# Redesigning a nanobody against an Arthrobacter mobilis DUF6504 protein

The starting design is a 113-residue nanobody, modelled against a patch of strands and a loop on the DUF6504 domain-containing protein of Arthrobacter mobilis. All structures and binding outcomes here come from computed models, not measurements. Residues are numbered sequentially along each chain, without an antibody numbering scheme.

Target: MTAMMQETTTAALDEPAEIRFGARGEPLAVRWRDRVWPVAGEVQHWFGRRPWWKAGLPGGRGRASLVETEFWRLPVRAAATSPLRTLELCRDPRTEGWRLAKVTDAA

Starting nanobody: DVQLQASGGGSVQAGGSLRLSCVASQNLPIGYRLGWYRQVPGSQRERVALIAAGKTYYAGSVEGRFTISRDNAKNSIYLQMNNLKPEDSAVYYCRAENNNTYWGQGTQVTVSS

This is the structural model for those sequences.
Amino acid sequence: MTAMMQETTTAALDEPAEIRFGARGEPLAVRWRDRVWPVAGEVQHWFGRRPWWKAGLPGGRGRASLVETEFWRLPVRAAATSPLRTLELCRDPRTEGWRLAKVTDAA
Amino acid sequence: DVQLQASGGGSVQAGGSLRLSCVASQNLPIGYRLGWYRQVPGSQRERVALIAAGKTYYAGSVEGRFTISRDNAKNSIYLQMNNLKPEDSAVYYCRAENNNTYWGQGTQVTVSS
């Protein structure tokens, strides 16, 4: 089967989210914009460097610093028959909360 | 709820070593994300070391000098700190997280030149 004519859409975001983990540390669901998104496939987990804005610099302008950041990429769907979405989340070093950084929808 | 108690801080000369301990009030299954963080007054708390999903991670400033470990039989998390530098002076906090986050009360490390 060819993947021609299949498109994904990717949106860059920066929004709060929550990840619910199971007893073995596996992500089970994401809560985002007051909705729950069950994880529905293989997950990816890695650490990478990401710029984070640092407030309070002279002149009122923030400056980003590269910080080793924890990432998850989670395939989710609202229901068993729903299209798959892929959520990419990162750990905010300023708050230790999760931020939804990208959403990729399967075409 | 998990209660964490950190200890082992103290004063040491540069180049010295310290071992921090953190005792949990209950068993910490493998799924817990376990870490050590540090904070200097006026700054944000920063991650020093983490155990997550069976892997260990370190801040670049401590890599090769610090080692995080756990002892399941004692419900304990450790941070072995070698070749300490004055820049390592801070209050060190242990942390355990699954769906909730639990912090220890901190232990002071002071490294004098």

In the binder's CDR1 loop, Gly31 makes a backbone hydrogen bond to target Ala23, and Arg33 forms a salt bridge with target Glu70 while lying near the like-charged target Arg91. In CDR2, Leu50 and Tyr57 rest on target Phe47. In CDR3, Arg95 pairs with target Glu96, Glu97 pairs with target Arg91, and Asn99 meets target Arg20 and Phe21. From the binder's framework, Tyr37 hydrogen-bonds to target Glu96 and Gln44 leans on target Arg94.

Each mutant is made from and compared with the template, the best design so far.

## 1. R33L and Y57W

Binder Arg33 pairs with target Glu70, and binder Tyr57 rests on target Phe47. Is R33L with Y57W a predicted upgrade or downgrade for binding?

A large downgrade, with no reliable placement on the target. Leucine cannot form the salt bridge, and tryptophan may be too bulky, but this mutant cannot separate the two effects.

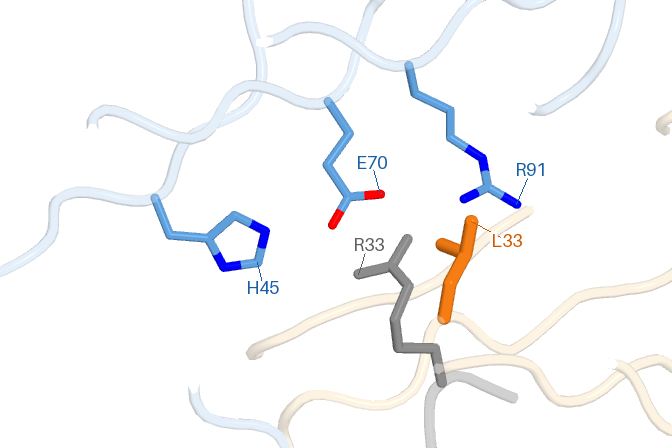
R33L near target His45, Glu70 and Arg91, with the old side chain gray, the new one orange and target residues blue. Only one of the repeated predictions is pictured each time, with dashes for its possible hydrogen bonds; the text goes by what most predictions agree on, which may be fewer bonds.

## 2. Y57Q

Does predicted binding get worse or better when Y57Q alone replaces the binder ring lying against target Phe47?

Most likely neither. Gln57 still lies against target Phe47 and also reaches target Glu68, so an aromatic ring seems dispensable here. The template keeps its tyrosine.

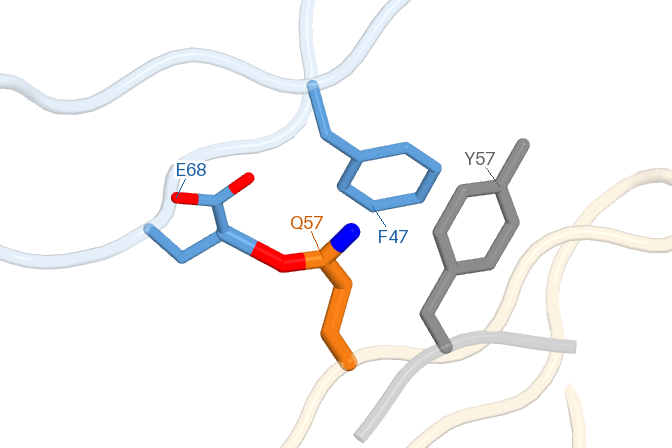
Y57Q with target Phe47 and Glu68.

## 3. E97I and N98I

Binder Glu97 forms a salt bridge with target Arg91, while binder Asn98 only grazes target Phe21. Where does E97I with N98I belong: stronger predicted binder, weaker, or no change?

Much weaker, and the model finds no convincing way to dock it. Losing the charge pair is a plausible cause, though two adjacent beta-branched residues might also distort CDR3.

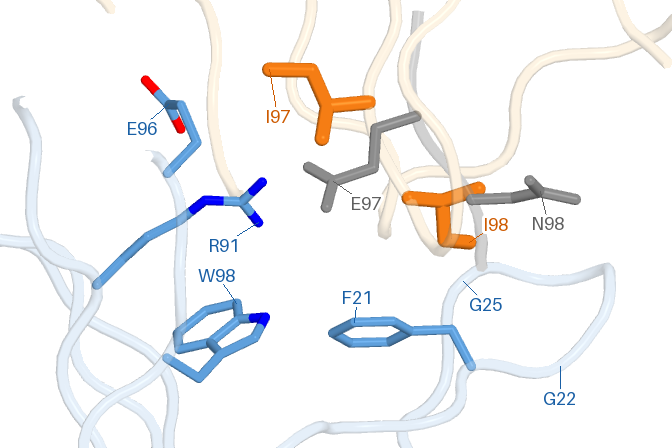
E97I and N98I with target Phe21, Arg91, Glu96 and nearby residues.

## 4. R33Y and N99V

Binder Arg33 engages target Glu70, and binder Asn99 lies on target Arg20 and hydrogen-bonds to the backbone of target Phe21. Does R33Y with N99V strengthen the predicted hold?

No, it becomes far weaker, and the binding position is uncertain. Tyrosine lacks the positive charge and valine has no side-chain hydrogen-bonding group, so either change could be responsible.

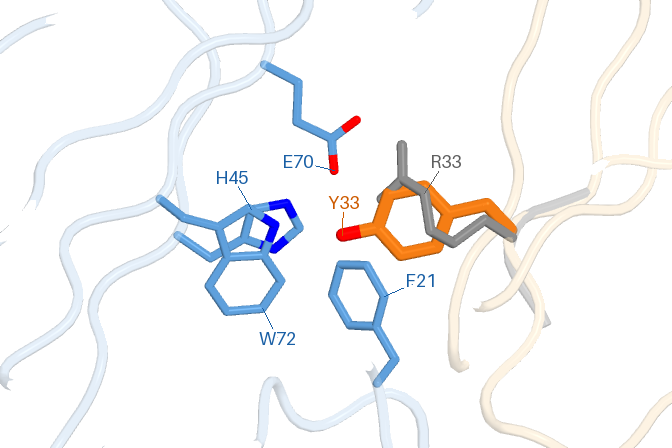
R33Y, laid onto the template's pose, with target Phe21, His45, Glu70 and Trp72.

## 5. P29I and G31D

In the binder's CDR1, Pro29 brushes target Ala23 and Gly31 bonds to that residue's backbone. If P29I and G31D were made, would predicted binding suffer?

Yes, it would, and no dependable pose emerges. Proline restricts a backbone while glycine permits unusual angles, so replacing both may reshape the loop.

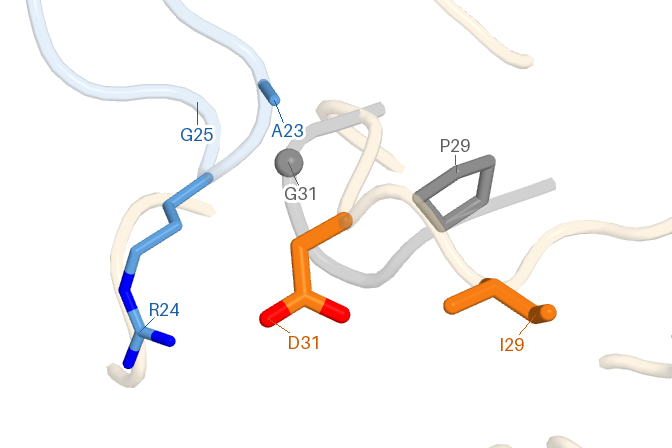
P29I and G31D beside target Ala23, Arg24 and Gly25.

## 6. G31P

Is G31P alone, at the binder's backbone link to target Ala23, an upgrade or a downgrade in the model?

A downgrade, again without a trustworthy pose. Proline is rigid and has no backbone NH to donate. Both mutants that replace Gly31 fare worse, which suggests the loop needs glycine's flexibility or small size.

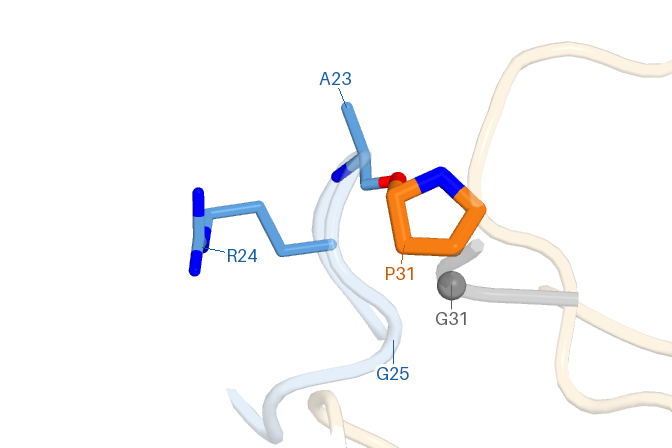
G31P beside target Ala23, Arg24 and Gly25.

## 7. A52V and Y57H

In the binder's CDR2, Ala52 skims target His45 and Tyr57 rests on target Phe47. Is binding expected to get worse or better with A52V and Y57H?

Far better, most likely, and this mutant becomes the template. Val52 now presses on target Phe47. His57 lies against target Phe47 and Glu68 and hydrogen-bonds to the latter. Binder Arg47 gains a hydrogen bond to the backbone of target Glu68, although binder Gly31 loses its bond to target Ala23.

Fuller cover of the phenylalanine, with polar partners for the glutamate beside it, probably explains the gain. Neither change can claim it alone.

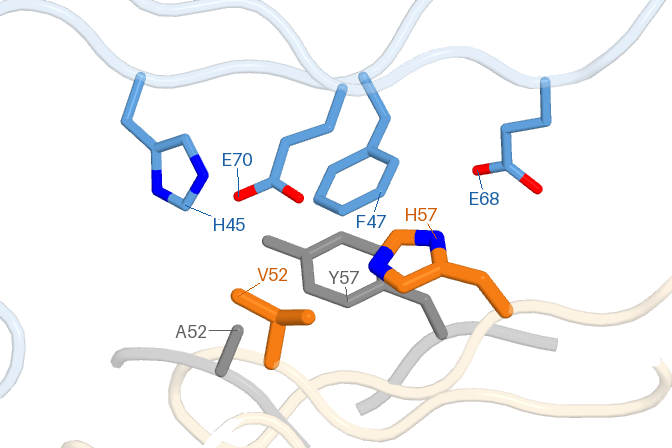
A52V and Y57H with target His45, Phe47, Glu68 and Glu70.

## 8. R33G and N99Y

Binder Arg33 still pairs with target Glu70, and binder Asn99 now lies against target Arg20 and Phe21, keeping its hydrogen bond. Does R33G with N99Y sort as a stronger predicted binder, a weaker one, or no change?

A much weaker one, which the model cannot place with confidence. Glycine removes the salt bridge, and tyrosine may crowd the space asparagine occupies. Their separate costs are unknown.

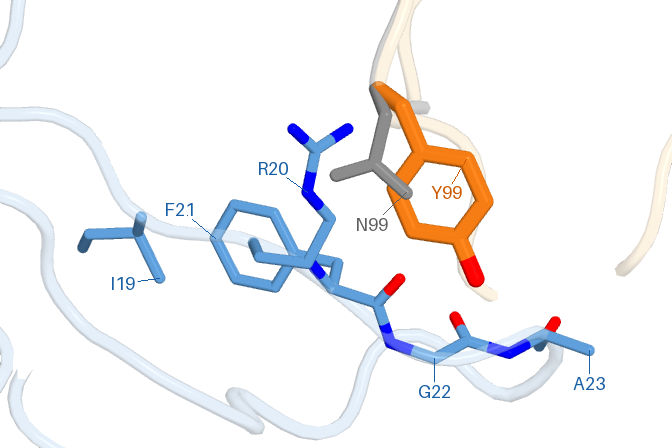
N99Y, laid onto the template's pose, with target Ile19 through Ala23.

## 9. N98L

Binder Asn98 makes only glancing contact with target Phe21. Does N98L strengthen the modelled grip?

Yes, and it joins A52V and Y57H in the template. Leu98 settles against target Phe21, and binder Gly31 regains its bond to target Ala23. A nonpolar side chain probably suits the aromatic ring better than an amide does.

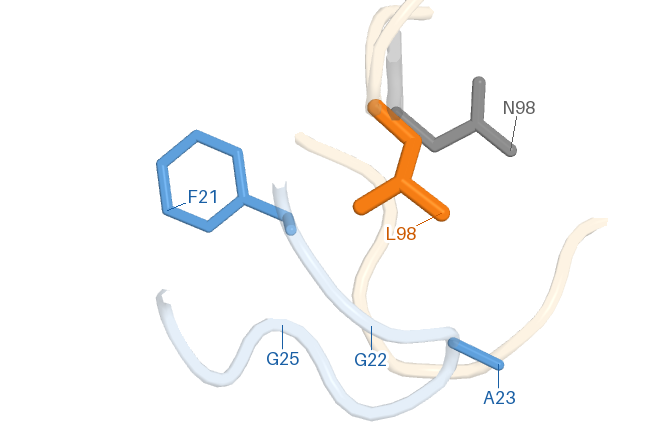
N98L with target Phe21, Gly22, Ala23 and Gly25.

## 10. I30E

Binder Ile30 leans on target Arg24. Would predicted binding suffer with I30E?

No, it would hold about steady, and the template keeps Ile30. Glu30 forms no salt bridge with target Arg24 and merely brushes target Ala23. The lost packing apparently matters little, and a nearby opposite charge does not guarantee a pairing.

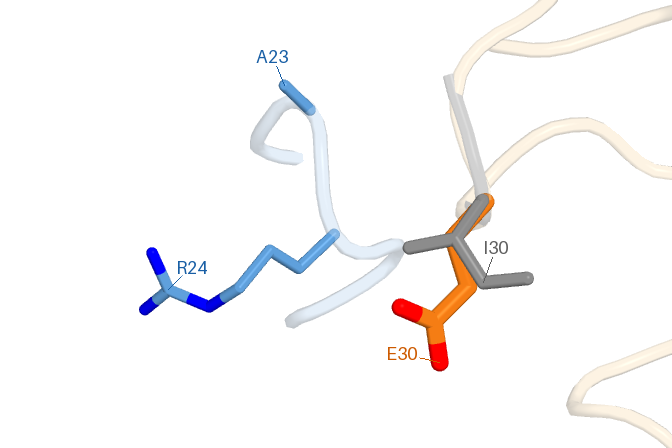
I30E with target Ala23 and Arg24.

## 11. E97G

Is E97G, which removes the binder's acidic partner for target Arg91, a predicted upgrade or downgrade?

A downgrade. Gly97 has no lasting target contact, and binder Arg95 no longer rests on target Glu96. A new salt bridge between binder Arg47 and target Glu68 does not make up for it. Together with the earlier E97I mutant, this suggests the negative charge matters, perhaps also by offsetting the binder arginines near target Arg91.

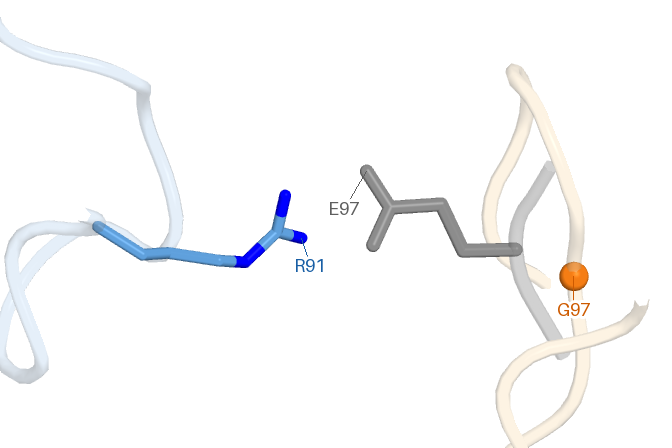
E97G with target Arg91.

## 12. R95H

Binder Arg95 lies against target Glu96 but also near the like-charged target Arg91. Does R95H make computed binding worse or better?

Worse, most likely. His95 only grazes target Arg91 and loses the contact with target Glu96. Arginine's reach and charge beside the glutamate seem to outweigh any repulsion.

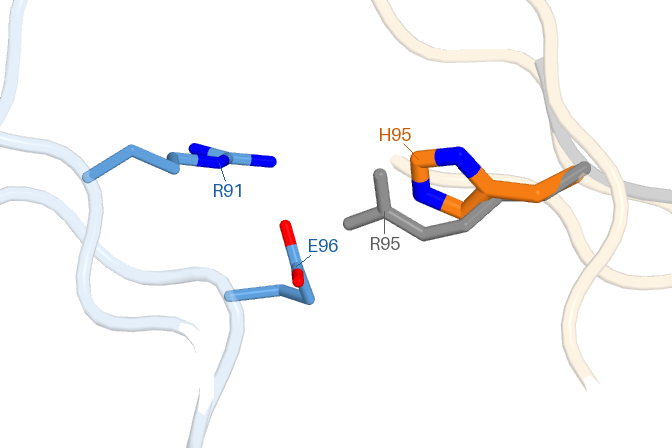
R95H with target Arg91 and Glu96.

## 13. R33A

Binder Arg33 likewise sits near target Arg91 while pairing with target Glu70. Which bin does R33A fall in: stronger predicted binder, weaker, or no change?

Much weaker, with no credible docked position. This single change shows that losing Arg33 is enough to upset the modelled interface, probably through the missing salt bridge. That could also account for the double mutants carrying leucine, tyrosine or glycine here, so their other changes remain unjudged.

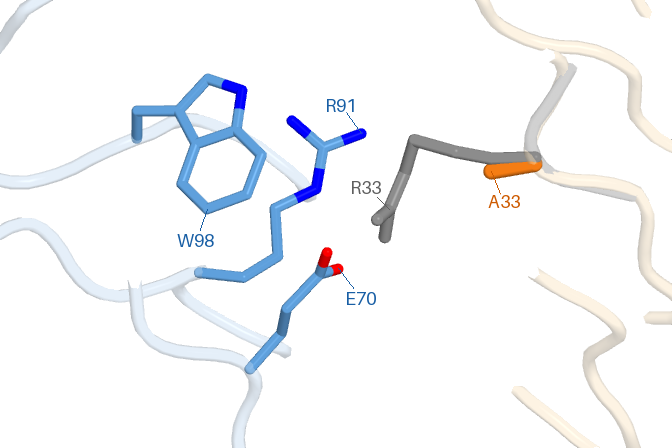
R33A, laid onto the template's pose, with target Glu70, Arg91 and Trp98.

## 14. A53L and T101A

Neither binder Ala53 in CDR2 nor binder Thr101 in CDR3 keeps steady contact with the target. Does A53L with T101A strengthen predicted binding?

Yes, and both changes enter the template. Leu53 lightly touches target Arg24, Gly25 and His45, Ala101 remains out of contact, and binder Leu98 loses its packing against target Phe21. These contacts do not clearly explain the gain, and neither change is tested alone.

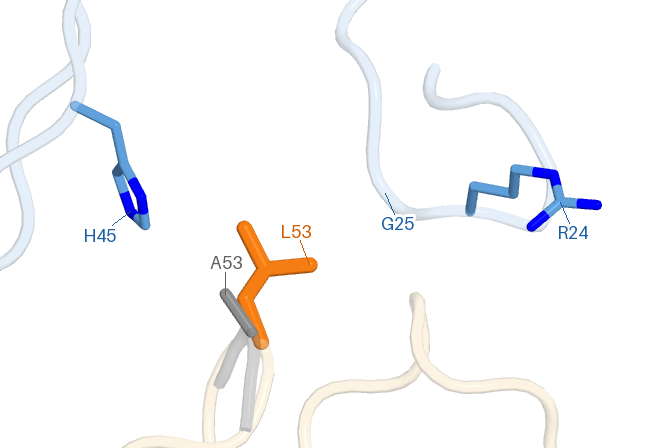
A53L with target Arg24, Gly25 and His45.

## 15. R95Y

Binder Arg95 still rests on target Glu96, close to target Arg91. If R95Y were made, would modelled binding suffer?

Yes. Tyr95 hydrogen-bonds to target Arg91, and binder Asn99 gains packing against target Phe21, but position 95 loses its contact with target Glu96. Histidine gives up the same contact, so it appears more valuable than relief from the like charge.

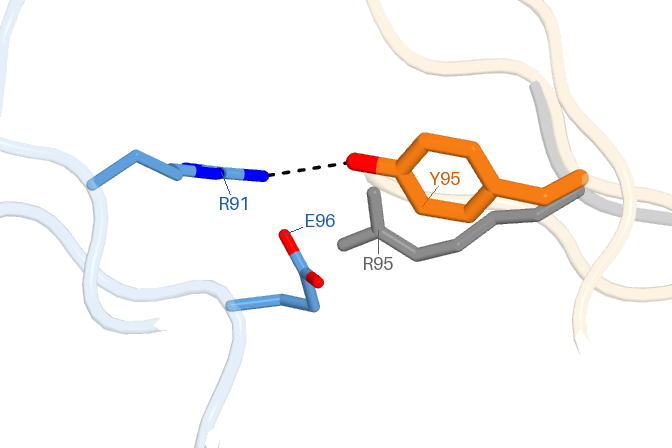
R95Y with target Arg91 and Glu96.

## 16. N99D

Binder Asn99 lies on target Arg20 and hydrogen-bonds to the backbone of target Phe21. Is N99D expected to be an upgrade or a downgrade?

A downgrade, so the template keeps Asn99. Asp99 retains a hydrogen bond to that backbone, but loses the packing on target Arg20 and forms no salt bridge with it. A charge may be costlier to shield from water here than a neutral amide.

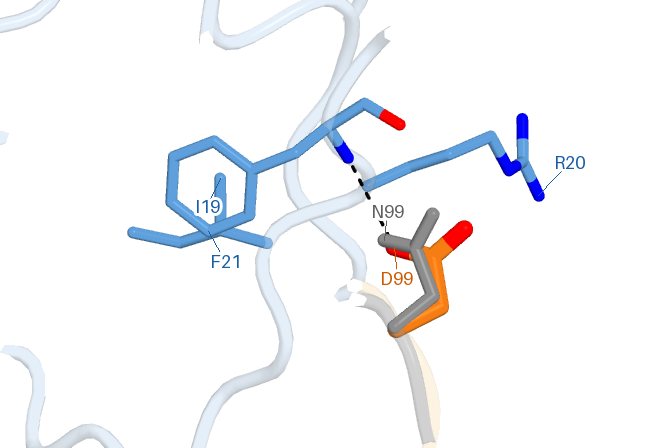
N99D with target Ile19, Arg20 and Phe21.

## The best design

The best design is mutant 14, carrying A52V, A53L, Y57H, N98L and T101A. It is predicted to bind far better than the start, and its interface is modelled with confidence.

Final nanobody: DVQLQASGGGSVQAGGSLRLSCVASQNLPIGYRLGWYRQVPGSQRERVALIVLGKTHYAGSVEGRFTISRDNAKNSIYLQMNNLKPEDSAVYYCRAELNNAYWGQGTQVTVSS

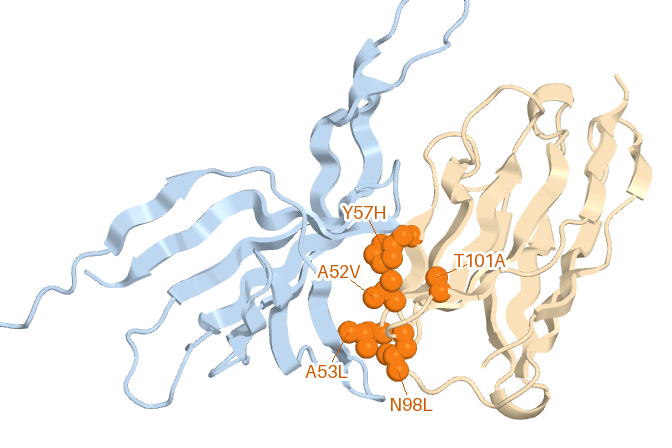
The whole final complex, with the target pale blue, the binder pale orange and side chains that differ from the start as orange spheres.

## What this target wants

The predictions favor keeping the binder's charged network: Arg33 against target Glu70, Glu97 against target Arg91, and Arg95 beside target Glu96, which binder Tyr37 also hydrogen-bonds. Arg33, which in the final model also rests on target Phe21 and Trp98, looks the least replaceable.

Around target Phe47, they favor nonpolar cover from binder Leu50 and Val52, together with His57 and Arg47 hydrogen-bonding to target Glu68. Along target Arg20 to Ala23, they favor flexible Gly31, neutral Asn99 and nonpolar Leu98, which ends up against target Gly22. Binder Leu53 and Ala101 are supported only as a pair, and position 30 tolerates glutamate.

The models argue against putting proline at binder position 31, stripping out the charged side chains, or trading Arg95 for a ring to escape a nearby like charge. Adding an acid near a target arginine brings no predicted gain at either position 30 or 99.